Designing a nanobody against the NlpC/P60 domain of P54

The target was the NlpC/P60 domain of protein P54 from Enterococcus faecium.

Target sequence: SVNGAAIVAEAYKYIGTPYVWGGKDPSGFDCSGFTRYVYLQVTGRDIGGWTVPQESAGTKISVSQAKAGDLLFWGSAGGTYHVAISLGGGQYIHAPQPGENVKVGSVQWYTPDFAVSM

Starting nanobody, numbered sequentially rather than by an antibody scheme: EVQLVESGGGLVQAGGSLRLFCAASGFPVKNTPMSWLRQAPGKRREWVALIFINGTTYYADSVKDRFTISRDNAKNTVSLQMNSLKPEDTAIYFCARDHASRPDDDDDYPAYWGQGTQVTVSS

Co-folded model of the target and the binder:
Amino acid sequence: SVNGAAIVAEAYKYIGTPYVWGGKDPSGFDCSGFTRYVYLQVTGRDIGGWTVPQESAGTKISVSQAKAGDLLFWGSAGGTYHVAISLGGGQYIHAPQPGENVKVGSVQWYTPDFAVSM
Amino acid sequence: EVQLVESGGGLVQAGGSLRLFCAASGFPVKNTPMSWLRQAPGKRREWVALIFINGTTYYADSVKDRFTISRDNAKNTVSLQMNSLKPEDTAIYFCARDHASRPDDDDDYPAYWGQGTQVTVSS
């Protein structure tokens, strides 16, 4: 399995990076570009180019089972529209949407539909 | 069950206007990015417009400044106002629940879209 602490530490480096639709590097990220980049830096693994391929990067689990470093998804499997990196404890880090930057969010306020154990 | 039903298509003269509507059920439109795509005969489907959860909009260059996407969260609908229509806008228009990130491939479309509504622009 993946070292979740290392994933979280890498993800935090990018707090404040602008959201850019189609962005895949630190000049600007979209949601899946951010998760992909972090996993590339820590593990060397390309987890997939957008949200749907990333659903298959690990084992599907419930949101309540997600640990630091796992992926959180919004939407139904095969039709997901957002992805984030779990920080554990009901928090996550993501590139949210245009006009915002990479930041921490809460499952209480924007609730994912499922998670993927990495 | 997620359903999207498009309406408002029809025949219109070049230079005219038309407003398309998309009724969504099974999910609130306020919680997802929503888009319009179109497909002309013999052509690939192309993305037309996108509205994010926070209301930020993006448009294909071919329709920028002519088309406006909007959302009515109370009615759970998305609409597309199409002005200054050209014969090149003739297509079947589809409403879709879209992604918060751009797919790598043009064929990586959302899993959920409607049956479509035909727009025909005559010269």

All structures and binding outcomes here were computed predictions, and none was measured in the laboratory.

The first mutant carried F52W in the nanobody's CDR2, and computed binding went down. Neither it nor the starting design could be placed reliably on the target, so no contact explained why the larger ring fared worse.

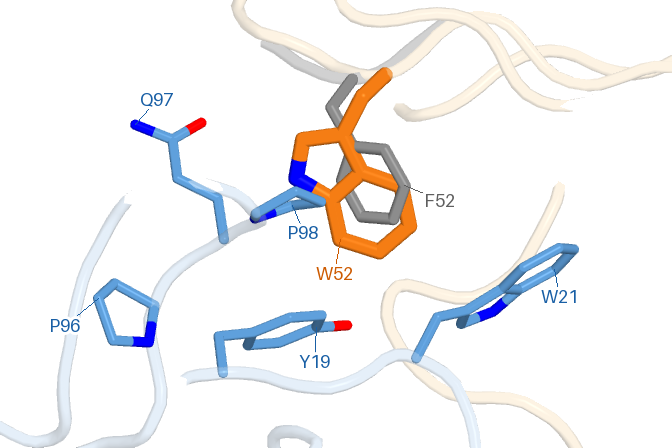
F52W near target Tyr19, Trp21 and Pro98, with the old side chain in gray, the new one in orange and target residues in blue. Dashes in these pictures mark polar contacts in a single prediction; only those that persist from model to model count as bonds in the text.

Next came I53M and N54Q in CDR2 with R97V in CDR3, and computed binding probably went down. These substitutions lengthened two side chains and removed a positive charge, but the nanobody's placement remained too uncertain to interpret them.

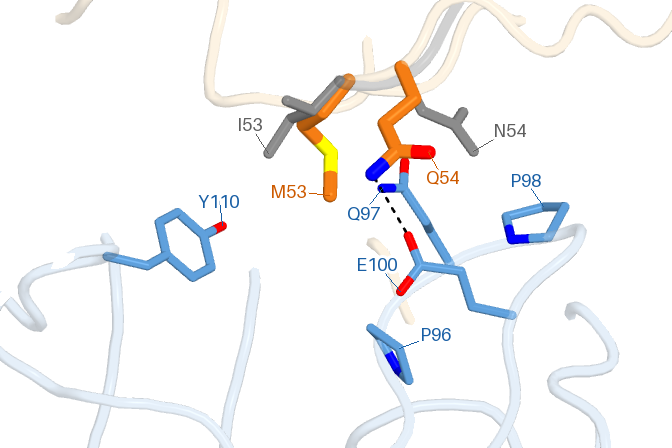
I53M and N54Q, shown with target Gln97, Pro98 and Glu100.

With N54D in CDR2 and R102S and D104L in CDR3, computed binding went down. Each substitution altered a charge, and without a dependable model of the complex, none could be singled out.

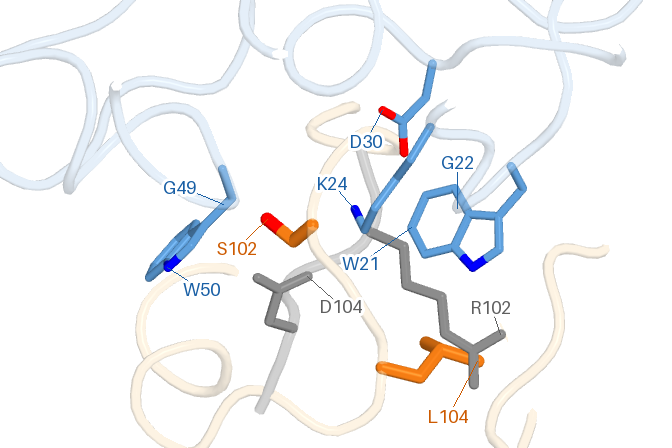
R102S and D104L near target Trp21, Lys24, Asp30 and Trp50.

Pairing F52W with A100G in CDR3 left computed binding about level with the start. There were still no trustworthy contacts, but since F52W alone had lost ground, the glycine may have offset its cost.

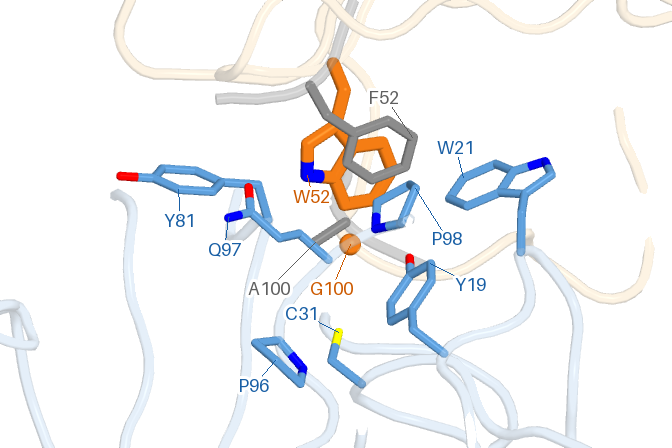
F52W and A100G, shown with target Tyr19, Trp21 and Tyr81.

T32V, in CDR1, also made little difference to computed binding. Exchanging a hydroxyl for a methyl group did not settle the nanobody's position, and the starting design remained the running best.

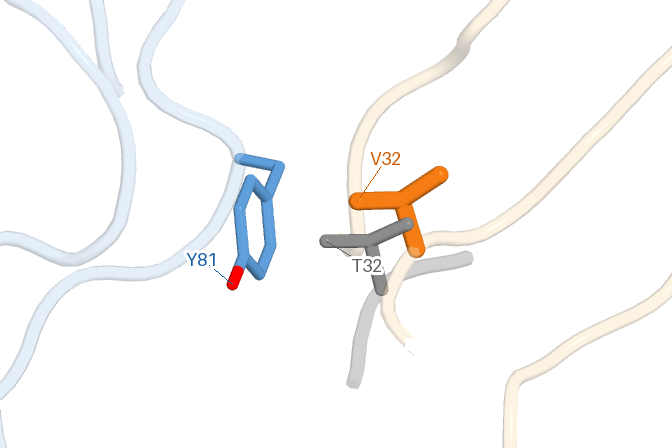
T32V beside target Tyr81.

When T32P was combined with A100G, computed binding went up, and a defined interface appeared. The binder's Pro32 rested against target Tyr81, while the backbone of its Gly100 hydrogen-bonded to target Tyr19 and to the backbone of Tyr81. Proline stiffens a loop and sits well against aromatic rings, and glycine lets a backbone approach closely, so either or both could have helped. Both were carried forward.

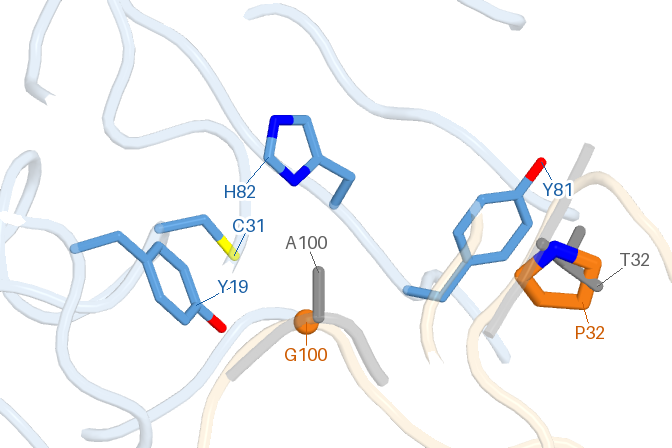
T32P and A100G near target Tyr19, Tyr81 and His82.

On that background, I53P and Y58E in CDR2 with D104Y in CDR3 sent computed binding up. The binder's Pro53 only grazed target Gln97, as isoleucine had, and Glu58 gave up the tyrosine's contact with target Pro98. At binder position 104, aspartate had formed salt bridges with target Lys24 and Arg36, whereas tyrosine lay against Lys24 and Gly49. Binder Ser101 also lost its packing with target Ser32. These contacts offered no clear reason for the gain, and all three substitutions entered the running best.

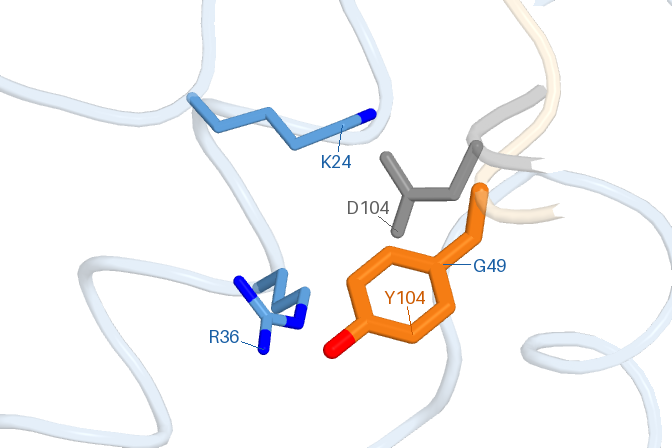
D104Y, shown with target Lys24, Arg36 and Gly49.

The CDR3 substitutions R97L, G100V and A111H drove computed binding sharply down. Binder Arg97 had hydrogen-bonded to the backbone of target Gly79, which a leucine side chain cannot do, and Leu97 leaned on target Tyr81 instead. With valine at binder position 100, the backbone hydrogen bond moved from target Tyr19 to Trp21, and the residue met target Asp30. Binder His111 reached target Trp50 as binder Asp108 lost its packing there. The loop seemed to have shifted, perhaps to accommodate the branched valine.

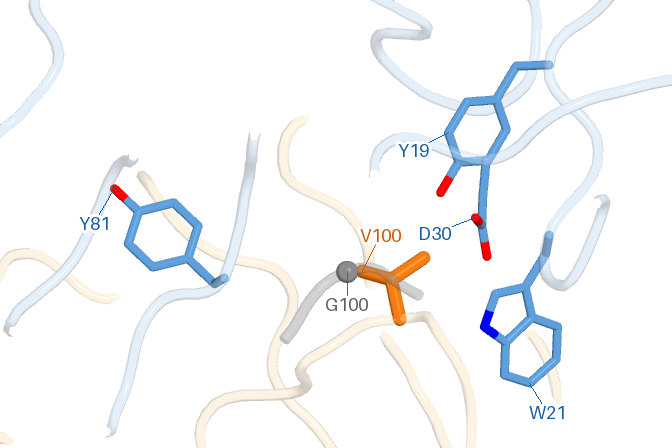
G100V among target Tyr19, Trp21, Asp30 and Tyr81.

With P32F in CDR1 and D108R in CDR3, computed binding went far down, and the complex could no longer be modelled reliably. In the running best, binder Pro32 had sat against target Tyr81, and binder Asp108 had both touched and hydrogen-bonded to target Trp50. The bulky ring, the reversed charge or both could have been responsible.

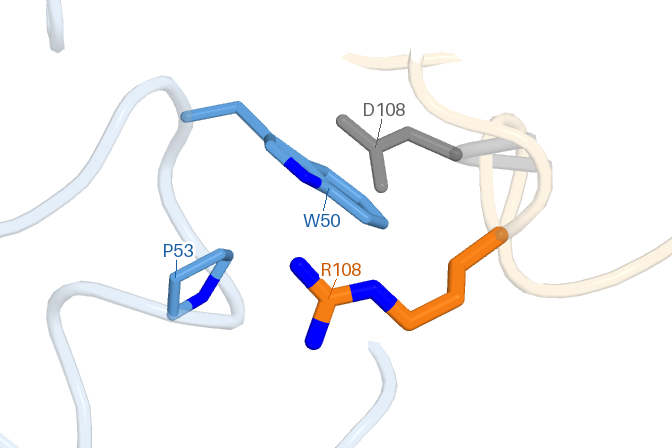
D108R near target Trp50 and Pro53.

The mutant bearing P32Y and Y104D showed a large drop in computed binding. The binder's Tyr32 still met target Tyr81, and its Asp104 recovered the salt bridges to target Lys24 and Arg36. However, binder Pro33 came away from Tyr81, and hydrogen bonds from binder Asn54 to target Gln97 and from binder Arg97 to target Gly79 disappeared. A large ring at position 32 may have displaced its neighbours. Whatever the cause, restoring the salt bridges was not enough.

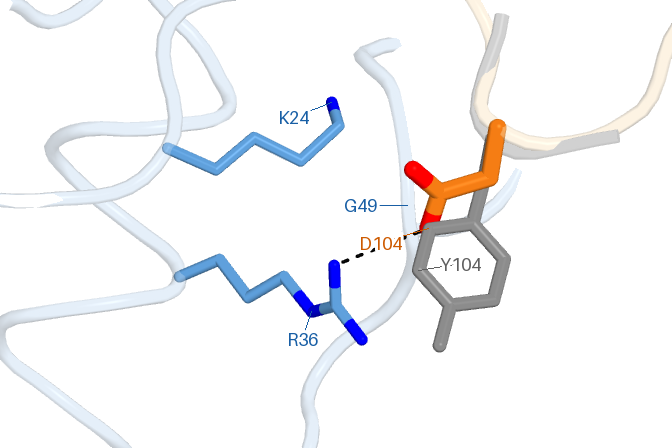
Y104D, shown with target Lys24, Arg36 and Gly49.

P32N, together with D98H and H99D in CDR3, also brought computed binding steeply down. Binder Asn32 hydrogen-bonded to target Tyr81 in place of proline's nonpolar contact, and position 98 stayed at the margin. Binder His99 had lain against target Trp50, whereas Asp99 sat by target Cys31 and Tyr81, possibly a poor place for a charge. Despite some new contacts, the binder's Arg97 lost its bond to target Gly79, and its Arg102 and Asp108 lost packing with target Trp21 and Trp50, respectively.

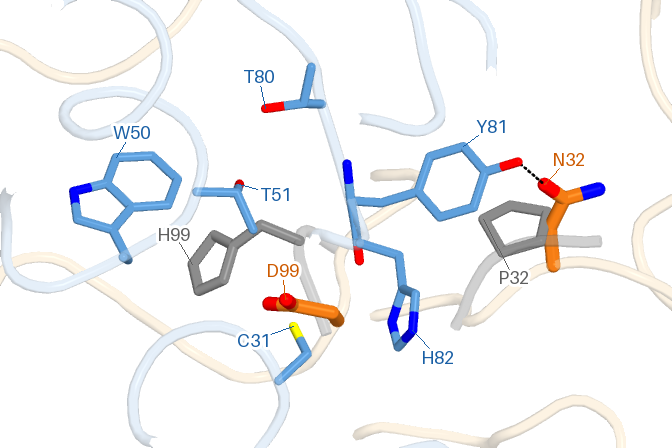
P32N and H99D near target Cys31, Trp50 and Tyr81.

Y104E was then tried alone, and computed binding went up. Where tyrosine had covered target Lys24 and Gly49, glutamate merely brushed Lys24, with no salt bridge. The benefit may have arisen elsewhere in CDR3. Binder His99 gained contact with target Gly79 and a hydrogen bond to the backbone of target Thr80, and binder Asp106 hydrogen-bonded to target Trp50 as Asp108 lost its packing there. Glu104 joined the running best.

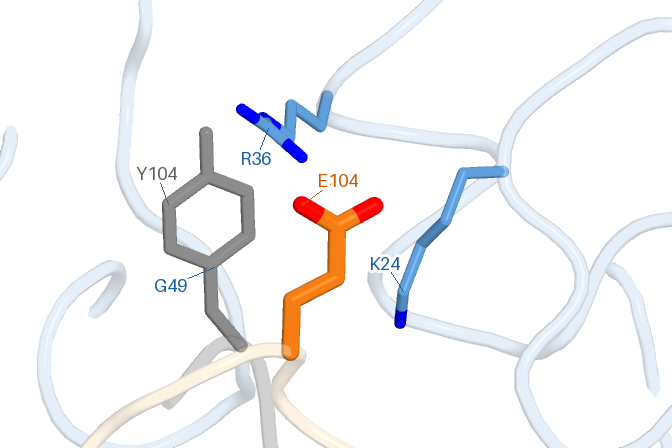
Y104E, shown with target Lys24, Arg36 and Gly49.

After N31M in CDR1 and Y109I in CDR3, computed binding went down a long way. Binder Asn31 had only skimmed target Tyr81, and methionine reached target Tyr110. Binder Tyr109 had rested against target Trp50, which isoleucine scarcely reached, and binder Asp106 lost its hold on that tryptophan too. Leaving the broad indole ring less covered was a plausible cause, though the substitutions were not tested separately.

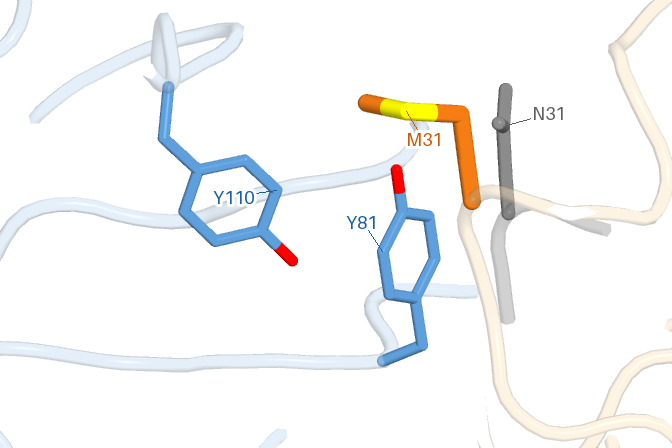
N31M near target Tyr81 and Tyr110.

The single CDR2 substitution E58F took computed binding sharply down. Phenylalanine made real contact with target Pro98, which glutamate had hardly approached. Yet over in CDR3, the binder's Arg97 and His99 lost their hydrogen bonds to the backbones of target Gly79 and Thr80. The ring may have tilted the nanobody, trading those bonds for a local contact. That would fit the earlier gain when Tyr58 was replaced alongside other residues.

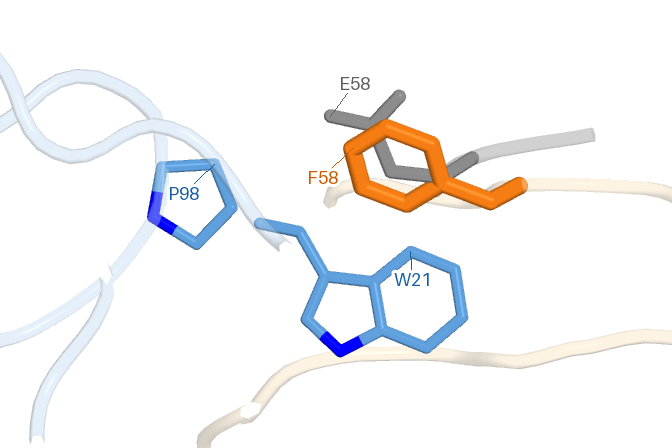
E58F beside target Trp21 and Pro98.

With N54H, also in CDR2, computed binding fell heavily. Binder Asn54 had nestled against target Gln97, bonded to it through its own backbone, and hydrogen-bonded to the backbone of target Pro98. Histidine kept the Pro98 bond and touched both residues, but the bond to Gln97 was gone. The compact amide probably suited this loop better than an imidazole ring.

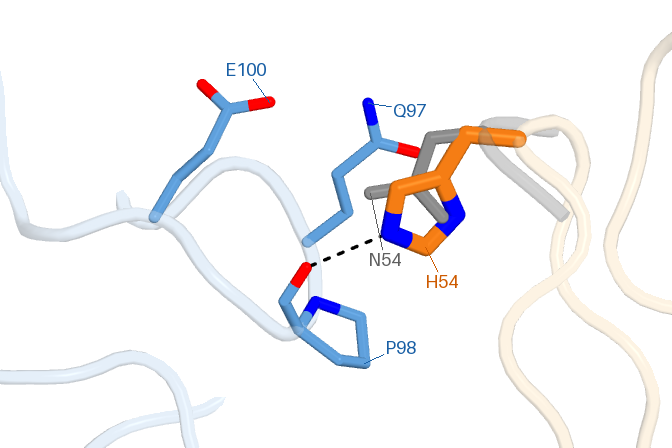
N54H near target Gln97, Pro98 and Glu100.

G100A restored the original CDR3 alanine, and computed binding went far down. Alanine kept the backbone hydrogen bond to target Tyr19, added one to target Tyr81 and touched target His82. Elsewhere, though, the binder's Leu50 parted from target Trp21, its Phe52 parted from target Tyr19, and its Arg97 lost the bond to target Gly79. This mutant isolated the value of glycine, and suggested that even a methyl group here could push other contacts out of place.

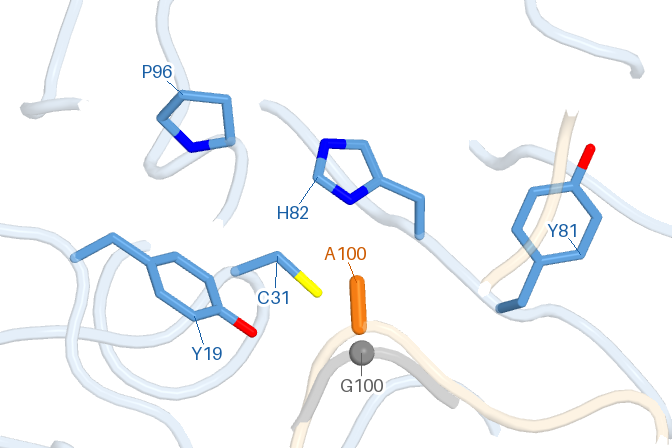
G100A among target Tyr19, Tyr81 and His82.

The best design overall was therefore the Y104E mutant, which differed from the start by T32P, I53P, Y58E, A100G and D104E. Its computed binding was far above that of the starting nanobody, and its interface was predicted with confidence.

Final sequence: EVQLVESGGGLVQAGGSLRLFCAASGFPVKNPPMSWLRQAPGKRREWVALIFPNGTTEYADSVKDRFTISRDNAKNTVSLQMNSLKPEDTAIYFCARDHGSRPEDDDDYPAYWGQGTQVTVSS

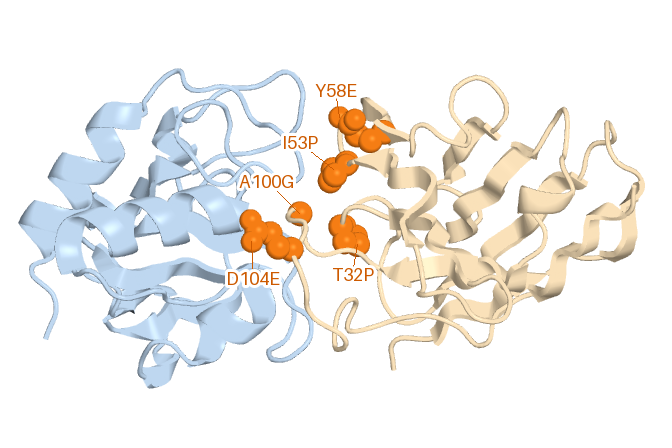
The whole final complex, with the target in pale blue, the binder in pale orange and the side chains that differ from the start as orange spheres.

So what did this target want from a binder? The predictions favored covering its aromatic residues with rings and other broad side chains. Target Trp21 was met by the binder's Trp47, Leu50, Phe52 and Arg102, with Phe52 also reaching target Tyr19 and Pro98. Target Tyr81 took the compact rings of binder Pro32 and Pro33, and target Trp50 was surrounded by binder His99, Pro103, Asp106 and Tyr109.

They also favored polar groups able to hydrogen-bond to the target's backbone, namely binder Asn54 to Pro98, Arg97 to Gly79 and His99 to Thr80. Single substitutions gave the clearest preferences in the binder: glycine over alanine at 100, asparagine over histidine at 54, and glutamate over an aromatic ring at 58 and 104.

The predictions argued against adding a side chain at binder position 100 or enlarging Phe52 to tryptophan and, less certainly, against replacing Pro32 or Tyr109. Extra contacts and salt bridges were no guarantee of better computed binding, since mutants that gained them often lost their modelled grip elsewhere.